# Minibinder swaps against the ATP synthase epsilon chain

The surface this binder covers is mostly β-strand, with loops at its borders. Aliphatic and aromatic side chains make up much of it, interspersed with polar and acidic ones. It belongs to the ATP synthase epsilon chain from the Bacteroidota/Chlorobiota group, and the binder is a 93-residue minibinder. Every structure and binding outcome here is a prediction, with no affinity measurement behind it.

Target sequence: MLDLEIVTPQRPLFQGKIASVTVPGELAPFQILFNHAPIVSTLTPGVVAAKDENGNSLFFAVGTGFVMVQENKVWVCVDKAFSRNDVDKTQTEQLLAELKSKLLHSKSEKEKAEIATRIAELKAQIEICEK

Starting binder: MKVTKNYAEIDEDGVLLILKRLKKGVWLATIKFEQDGEEKEVKGKLKVKDLGNGIFEIDSDFFYFIEKNMNKENIIKALFALLKALKAIYKLQ

Computed backbone of the complex, before any changes:
Amino acid sequence: MLDLEIVTPQRPLFQGKIASVTVPGELAPFQILFNHAPIVSTLTPGVVAAKDENGNSLFFAVGTGFVMVQENKVWVCVDKAFSRNDVDKTQTEQLLAELKSKLLHSKSEKEKAEIATRIAELKAQIEICEK
Amino acid sequence: MKVTKNYAEIDEDGVLLILKRLKKGVWLATIKFEQDGEEKEVKGKLKVKDLGNGIFEIDSDFFYFIEKNMNKENIIKALFALLKALKAIYKLQ
Repeated sequence: MLDLEIVTPQRPLFQGKIASVTVPGELAPFQILFNHAPIVSTLTPGVVAAKDENGNSLFFAVGTGFVMVQENKVWVCVDKAFSRNDVDKTQTEQLLAELKSKLLHSKSEKEKAEIATRIAELKAQIEICEK
Repeated sequence: MKVTKNYAEIDEDGVLLILKRLKKGVWLATIKFEQDGEEKEVKGKLKVKDLGNGIFEIDSDFFYFIEKNMNKENIIKALFALLKALKAIYKLQ
């Protein structure tokens, strides 16, 4: 079993024993299984999906950060993290629509990138509500 | 934050990470922190292999010393400090 920790600078979100976890790597999601090689990888906003020891699926929406894997311990360190219970789907959908409109009217490449990151974060939050 | 190709110094909310390059891919890492009313320090070698695209292979001994000697709050700050240092040294987004 893997020992999974999902944390933000403000609070821990999850700690528990799991069979596997899939994280949103920069290039593509990748799965971490028992005896995975030690790595540190940066993460893009997306969904962290885990299988617990009973085969039940757990889902978390995360912002940017990194994963560290070592000796069957997995640290997911991200600036934002949400479980399903942390997300108001209707409010999140409204904010997503507002940000998409704001992106269309943005003239700054820096602002566009910031809005795109926030859009990806909100999409992940909506996605975990639909699991 | 002070970062060059051979040195990084990051303070993450009272936890100070110092990296000094010993040779290519090998750093002396020092973490200074306060715990239980005392100023404390851990040191270790950090071997880093840049695999590209934000992925690093990192040797495990330093993380063992962090977990053995630091409480969870300070561990989290040290890990975020390490991320900031690696991003700056290897020019990640």

In the starting model, the binder's strand 6 and the loop before it form backbone hydrogen bonds with target V40 and T42. Helix 1 lies against target M68, Q70 and W75, while helix 2 reaches from target E5 across W75 and C77 to F66. Each candidate is built on, and compared with, the parent sequence, meaning the best design so far. Swaps always refer to binder positions.

## 1. F63Y/K72R

Seemingly, the F63Y/K72R variant's predicted affinity for the target is about the same as that of the parent sequence. In helix 1, Y63 keeps the phenylalanine's contact with target M68, adds Q70, K73 and W75, and hydrogen-bonds to W75. In helix 2, R72 preserves the salt bridge to target E5. Both swaps conserve the old chemistry, and the extra contacts bring no evident gain. The starting binder remains the parent sequence.

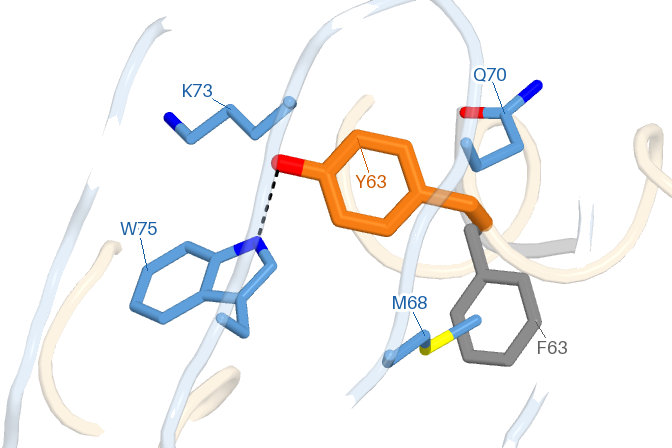
F63Y with target M68, Q70, K73 and W75; in the close-ups, the old side chain is gray, the new one orange and target residues blue. These views use one predicted model apiece and draw its polar contacts as dashes; a bond that most other predictions lack is treated as absent in the text.

## 2. I76N

The short version for I76N: worse predicted binding. I76, in helix 2, rests against target V7, whereas asparagine only grazes V7, W75 and C77. Binder L79 also loses target C77, and binder F80 trades T8 for F66. A polar amide is probably a poor substitute for a hydrocarbon side chain on this nonpolar patch. The swap is dropped.

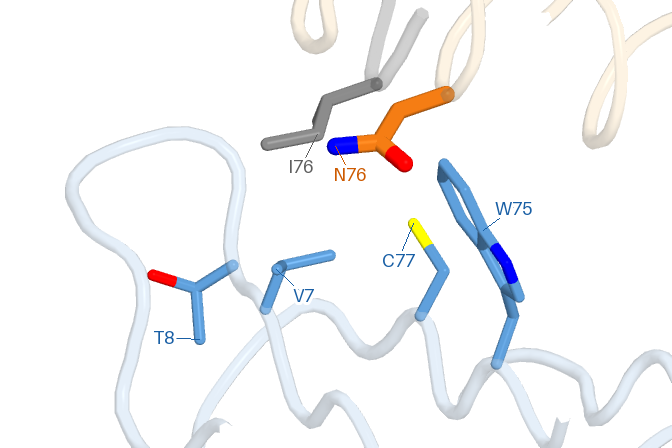
I76N with target V7, T8, W75 and C77.

## 3. K72V/L79E

Predicted affinity following K72V/L79E, with the parent sequence as reference, decreases. Both positions are in helix 2. V72 cannot form the salt bridge to target E5 and only brushes T8 and P9. E79 meets target F66 instead of the leucine's partners M68, W75 and C77. The binder shifts, and its G54 loses the backbone bond to target T42. The lost charge pair, the carboxylate on a hydrophobic surface, or both could be responsible. Neither swap is kept.

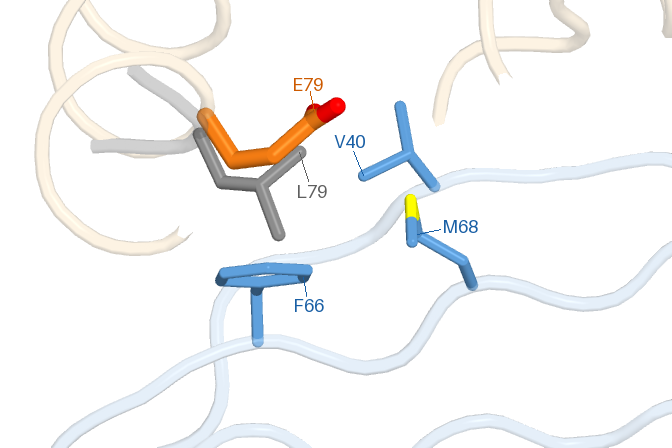
L79E with target V40, F66 and M68, the old binder overlaid on the new pose.

## 4. E67L/L79F

Where E67L/L79F is made, the binder's modelled affinity is roughly preserved. In helix 1, E67 has a salt bridge to target K73 and a hydrogen bond to W75; leucine replaces these with nonpolar contact on W75. F79 sits against target V40, F66 and M68 in a shifted pose. Binder I55 gains target F30 and I39, while binder S60 loses Q70 and binder F80 loses T8 and P9. Gains and losses may cancel, and the parent sequence stands.

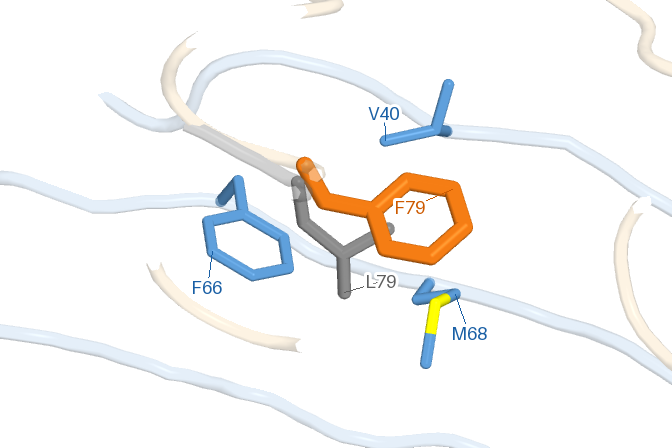
L79F with target V40, F66 and M68, the old binder overlaid on the new pose.

## 5. G54H

According to the prediction, the G54H variant binds about as well as the parent sequence. This loop position bonds backbone to backbone with target T42. Histidine retains that bond, adds a backbone hydrogen bond to target S41, and leans on E26 and T42. There appears to be room for a side chain here but little reward for one, so G54 stays.

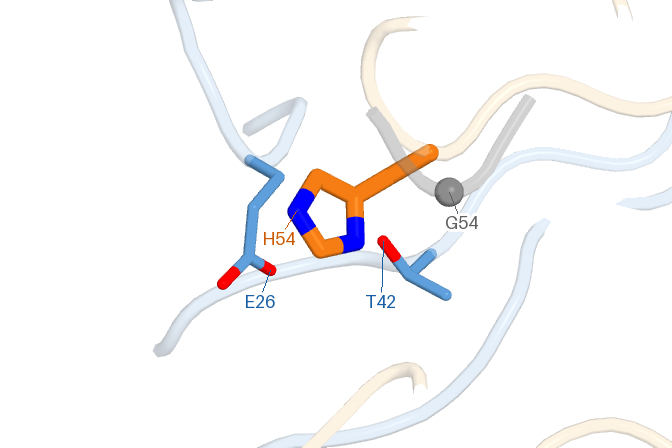
G54H with target E26 and T42.

## 6. L83V

The L83V variant's computed affinity appears to match that of the parent sequence. L83, in helix 2, touches target G65 and F66, and the shorter valine keeps only F66. Binder I55 also picks up target I39. In this pose, a smaller branched hydrophobe seems sufficient, but the swap is not carried forward.

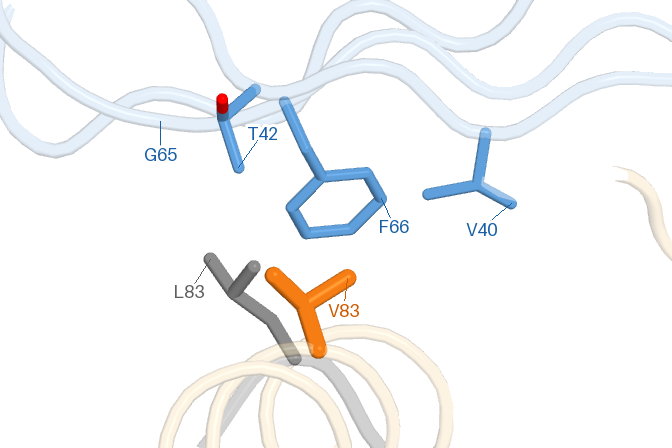
L83V with target V40, T42, G65 and F66.

## 7. F56I

The short version for F56I: little change in predicted binding. F56, in strand 6, meets target V40 through a backbone hydrogen bond. With isoleucine, only a light contact remains, while binder F63 comes to rest on V40. That new packing might offset the looser strand contact, though this is uncertain. F56 is retained.

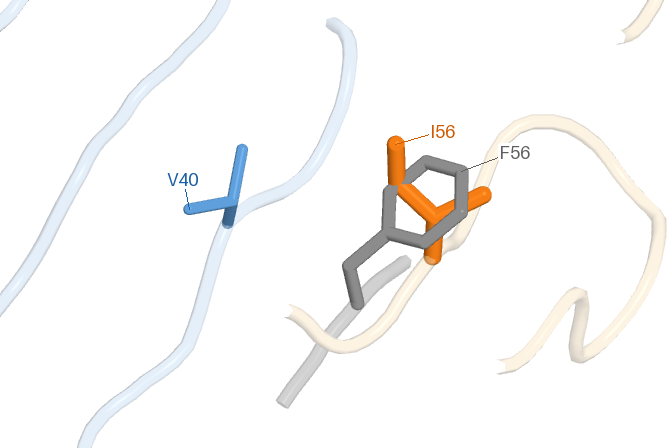
F56I with target V40.

## 8. F56M/E67W

After F56M/E67W, predicted affinity falls relative to the parent sequence. The model cannot place this candidate on the target with confidence, so the fate of the bond between binder F56 and target V40 is unknown. Tryptophan is much bulkier than the glutamate it replaces and cannot make its salt bridge to target K73, but the result cannot be assigned to either swap. Both are discarded.

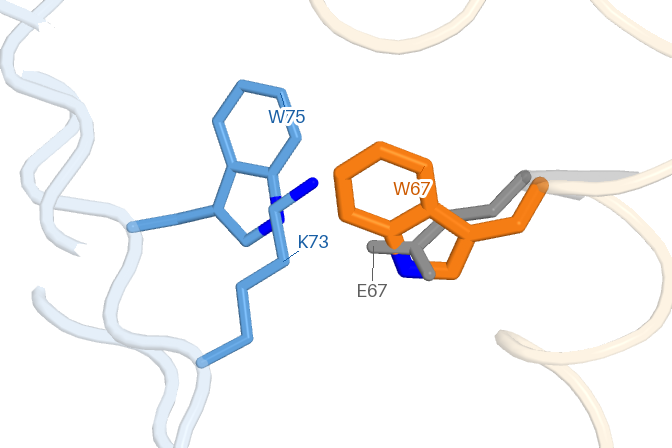
E67W with target K73 and W75, the variant overlaid on the earlier design's pose.

## 9. N53F

With N53F, the binder's expected affinity holds about steady. N53 sits in the loop before strand 6 and touches target L27, as does the phenylalanine. An aromatic ring is a reasonable neighbor for leucine, but it finds no additional partner. The parent sequence is unchanged.

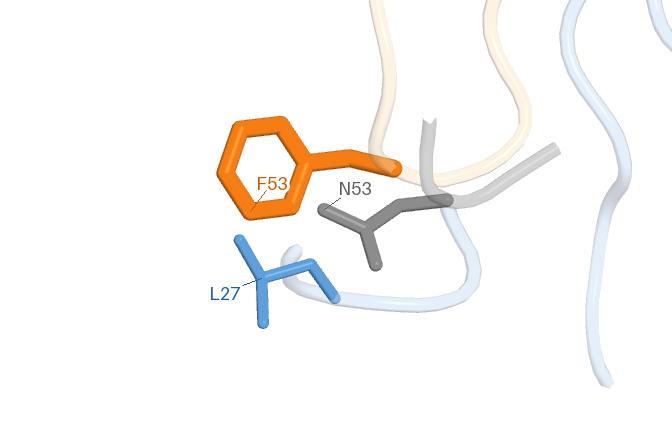
N53F with target L27.

## 10. N53Y

The prediction has the N53Y variant binding much like the parent sequence. Tyrosine also lies against target L27, and its hydroxyl makes no new bond to the target. With an amide and two aromatics faring alike, this loop-to-loop contact seems undemanding in the current pose. The swap is not adopted.

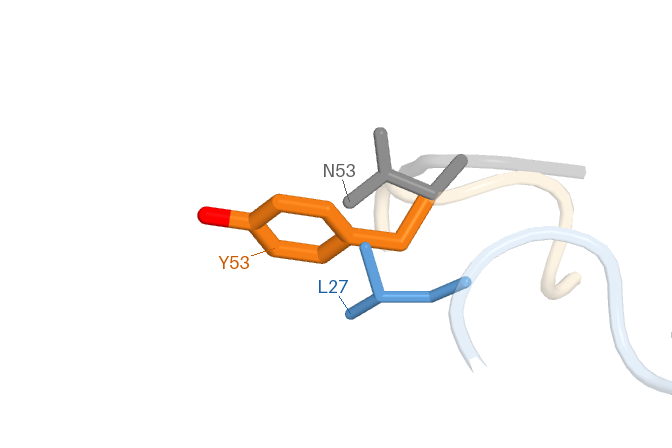
N53Y with target L27.

## 11. N53G/E67M

Seemingly, the N53G/E67M variant's predicted affinity is far higher than that of the parent sequence. G53 gives up the asparagine's packing on target L27 and only skims E26, L27, S41 and T42. M67 exchanges the glutamate's polar bonds for packing on target M68 and W75, which suit a flexible, nonpolar chain.

The binder shifts. Its G54 gains a backbone hydrogen bond to target S41, and its I55 gains F30 and I39. Meanwhile, binder S60, I76 and L79 lose their packing on target Q70, V7 and W75, respectively. Glycine may let the loop settle while methionine seats helix 1, but neither swap is tested alone. Candidate 4 gains the same G54 and I55 contacts with no predicted benefit, so those do not explain the result by themselves. This candidate becomes the parent sequence.

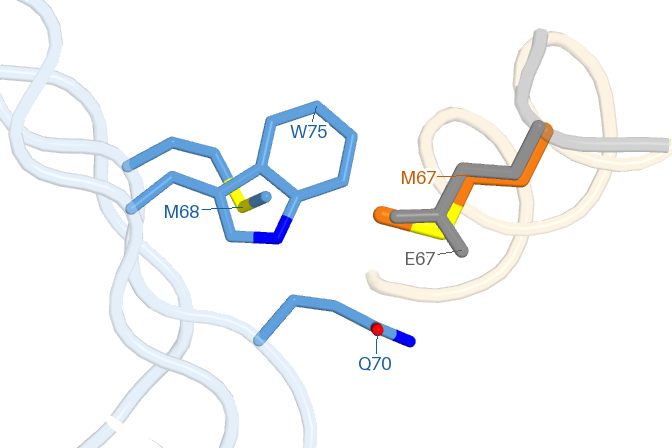
E67M with target M68, Q70 and W75, the old binder overlaid on the new pose.

## 12. G53I/E57D

The short version for G53I/E57D: much worse modelled binding. G53 lies lightly against the target, and E57, in strand 6, brushes target A37, P38 and I39. Neither replacement holds a consistent contact. The pose moves: binder I55 loses target F30, binder I58 loses its backbone bond to P38, and binder F63 leaves P38 and meets V40. A β-branched residue may restrict the loop, or aspartate may weaken the strand; the pair does not separate these possibilities. Both swaps are dropped.

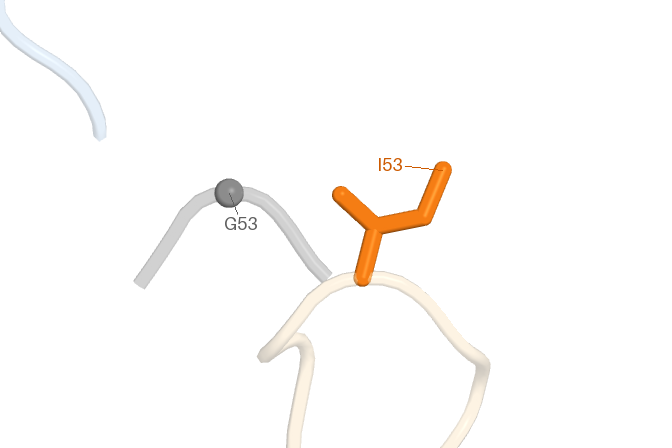
G53I, the old binder overlaid on the new pose, with no target residue near enough to draw.

## 13. Y64D

Predicted affinity following Y64D increases over that of the parent sequence. Y64, in helix 1, lies against target E71 and hydrogen-bonds to it. Aspartate bonds to target Q70 instead, although this puts its negative charge near E71. The short side chain's bond to Q70 may outweigh that repulsion and the lost ring contact. Y64D joins N53G/E67M in the parent sequence.

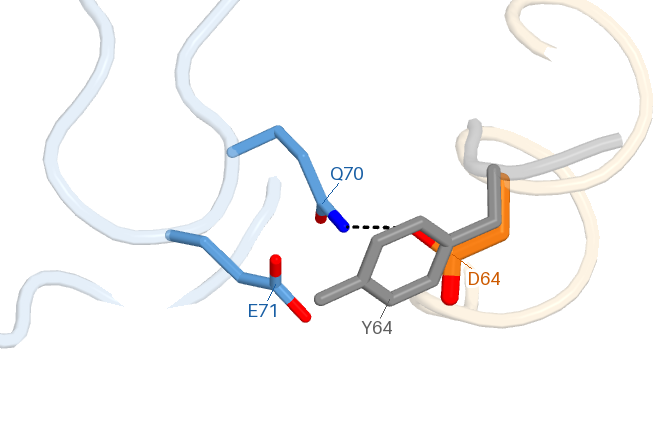
Y64D with target Q70 and E71.

## 14. I55L

Where I55L is made, modelled affinity is essentially preserved. I55, in strand 6, contacts target F30, I39 and S41, and leucine keeps the last two. Binder S60 gains a backbone hydrogen bond to target Q70, and binder F63 reaches I39. Either aliphatic shape seems acceptable, even without the F30 contact. I55 stays.

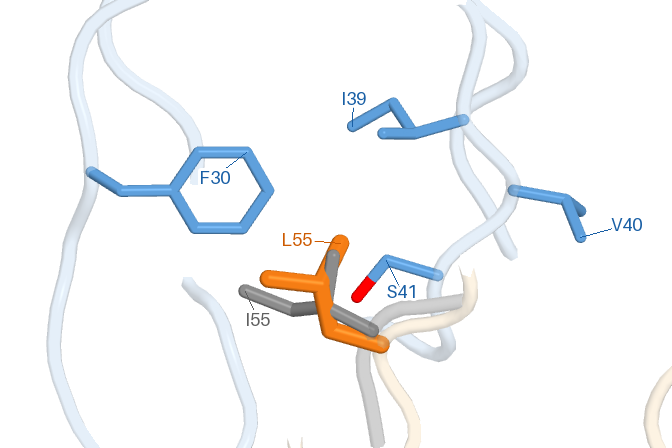
I55L with target F30, I39, V40 and S41.

## 15. I58V

According to the prediction, the I58V variant binds no differently from the parent sequence, or nearly so. Valine keeps this strand 6 position's backbone bond to target P38 but no longer packs against V40, while binder F63 gains target I39. The backbone pairing probably matters more than the missing methyl group. The swap is not kept.

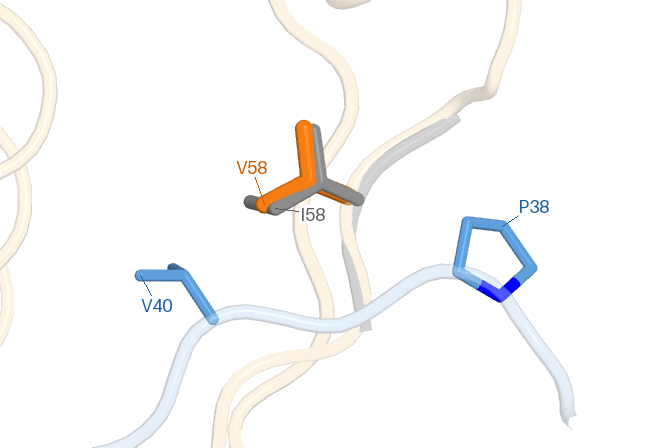
I58V with target P38 and V40.

## 16. L83A

The L83A variant's computed affinity appears far lower than that of the parent sequence. In the current pose, L83 sits among target V40, S41, T42 and F66, and alanine scarcely reaches V40, T42 and F66. New contacts from binder L79 to target W75 and binder K87 to T42 do not compensate. Alanine probably leaves this site underfilled. The valine tolerated in candidate 6 is larger, and that comparison uses the earlier pose. L83 is retained.

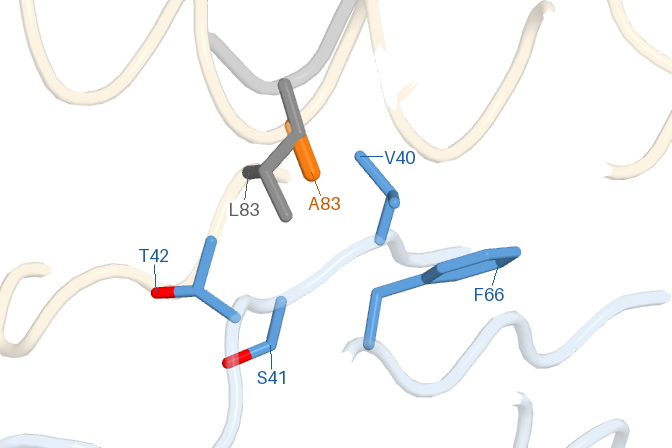
L83A with target V40, S41, T42 and F66.

## 17. F63W

The short version for F63W: binding is predicted to be much weaker. F63 lies against target P38, M68 and Q70, and tryptophan keeps these and adds V40. However, binder S60 and D64 both lose their hydrogen bonds to target Q70. The larger ring system may disturb how helix 1 meets that glutamine, a problem that the single-ring tyrosine of candidate 1 does not appear to cause in the earlier pose. The swap is discarded.

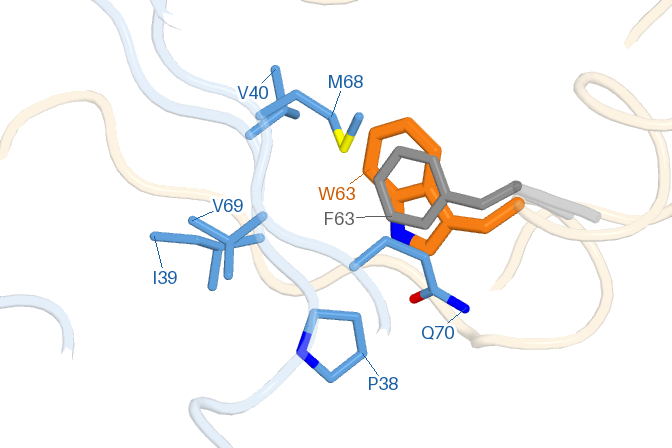
F63W with target P38, I39, V40, M68, V69 and Q70.

## 18. K72Y

After K72Y, predicted affinity drops sharply from that of the parent sequence. K72 forms a salt bridge with target E5 and rests on W75. Tyrosine still touches W75 but offers E5 only a neutral hydrogen bond. Positive charge therefore seems important here, which fits the tolerated arginine in candidate 1 and the poorer result with valine in candidate 3, though both come with a second swap. K72 stays.

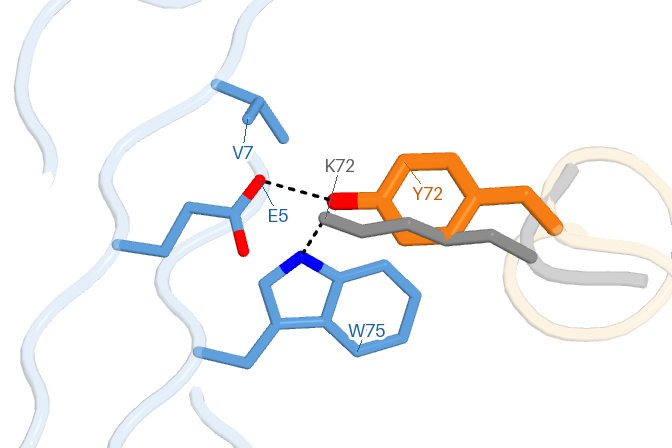
K72Y with target E5, V7 and W75.

## 19. I58V/L83A

With I58V/L83A, the binder's expected affinity slips a long way. V58 keeps its backbone bond to target P38 but loses the packing on V40, and A83 again makes only faint contact with target V40, T42 and F66. Since I58V alone changes little and L83A alone is strongly unfavorable in the predictions, the alanine is the likely cause. Neither swap is carried forward.

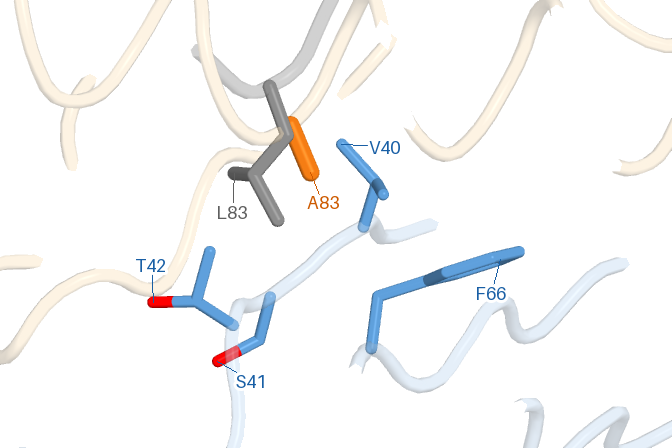
L83A with target V40, S41, T42 and F66.

## The resulting design

The best design is candidate 13, which carries N53G/Y64D/E67M. It is predicted to bind far better than the starting binder, and its interface is modelled with confidence.

Final binder: MKVTKNYAEIDEDGVLLILKRLKKGVWLATIKFEQDGEEKEVKGKLKVKDLGGGIFEIDSDFFDFIMKNMNKENIIKALFALLKALKAIYKLQ

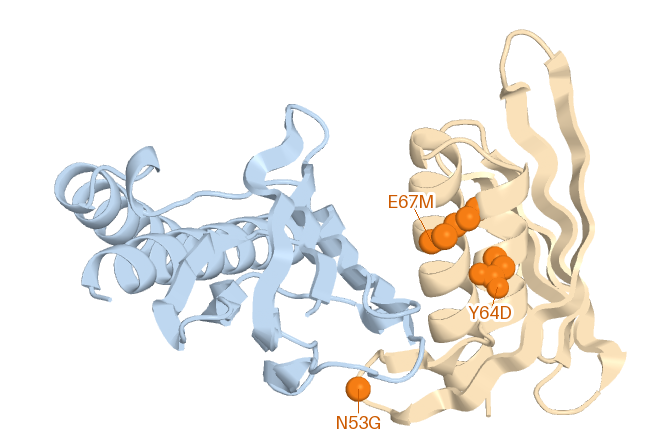
The whole final complex, with the target pale blue, the binder pale orange and side chains that differ from the start as orange spheres.

## What this target wants from a binder

The predictions favor a binder that pairs its backbone with target P38 to T42, here through G54, F56 and I58. Conservative aliphatic swaps at binder 55 and 58 are tolerated, and aromatics at 53 add nothing in the starting pose. Glycine at 53 and methionine at 67 are favored as a pair, with the methionine on target M68 and W75.

The target's nonpolar face is best covered by hydrophobic side chains, here binder I75, I76, L79, F80 and L83. Position 83 needs enough bulk to reach target V40, T42 and F66, while phenylalanine at 63 fits against P38, M68 and Q70. Around this core, the models favor a positive residue at binder 72 facing target E5, and short hydrogen-bonding residues, S60 and D64, at target Q70. Binder K87 also forms a salt bridge with target E26, though no candidate tests it.

The predictions argue against alanine at binder 83, tryptophan at 63, tyrosine at 72 and asparagine at 76. K72V/L79E, F56M/E67W and G53I/E57D are disfavored as pairs. Added contacts alone are a poor guide, since several candidates gain them with no predicted improvement.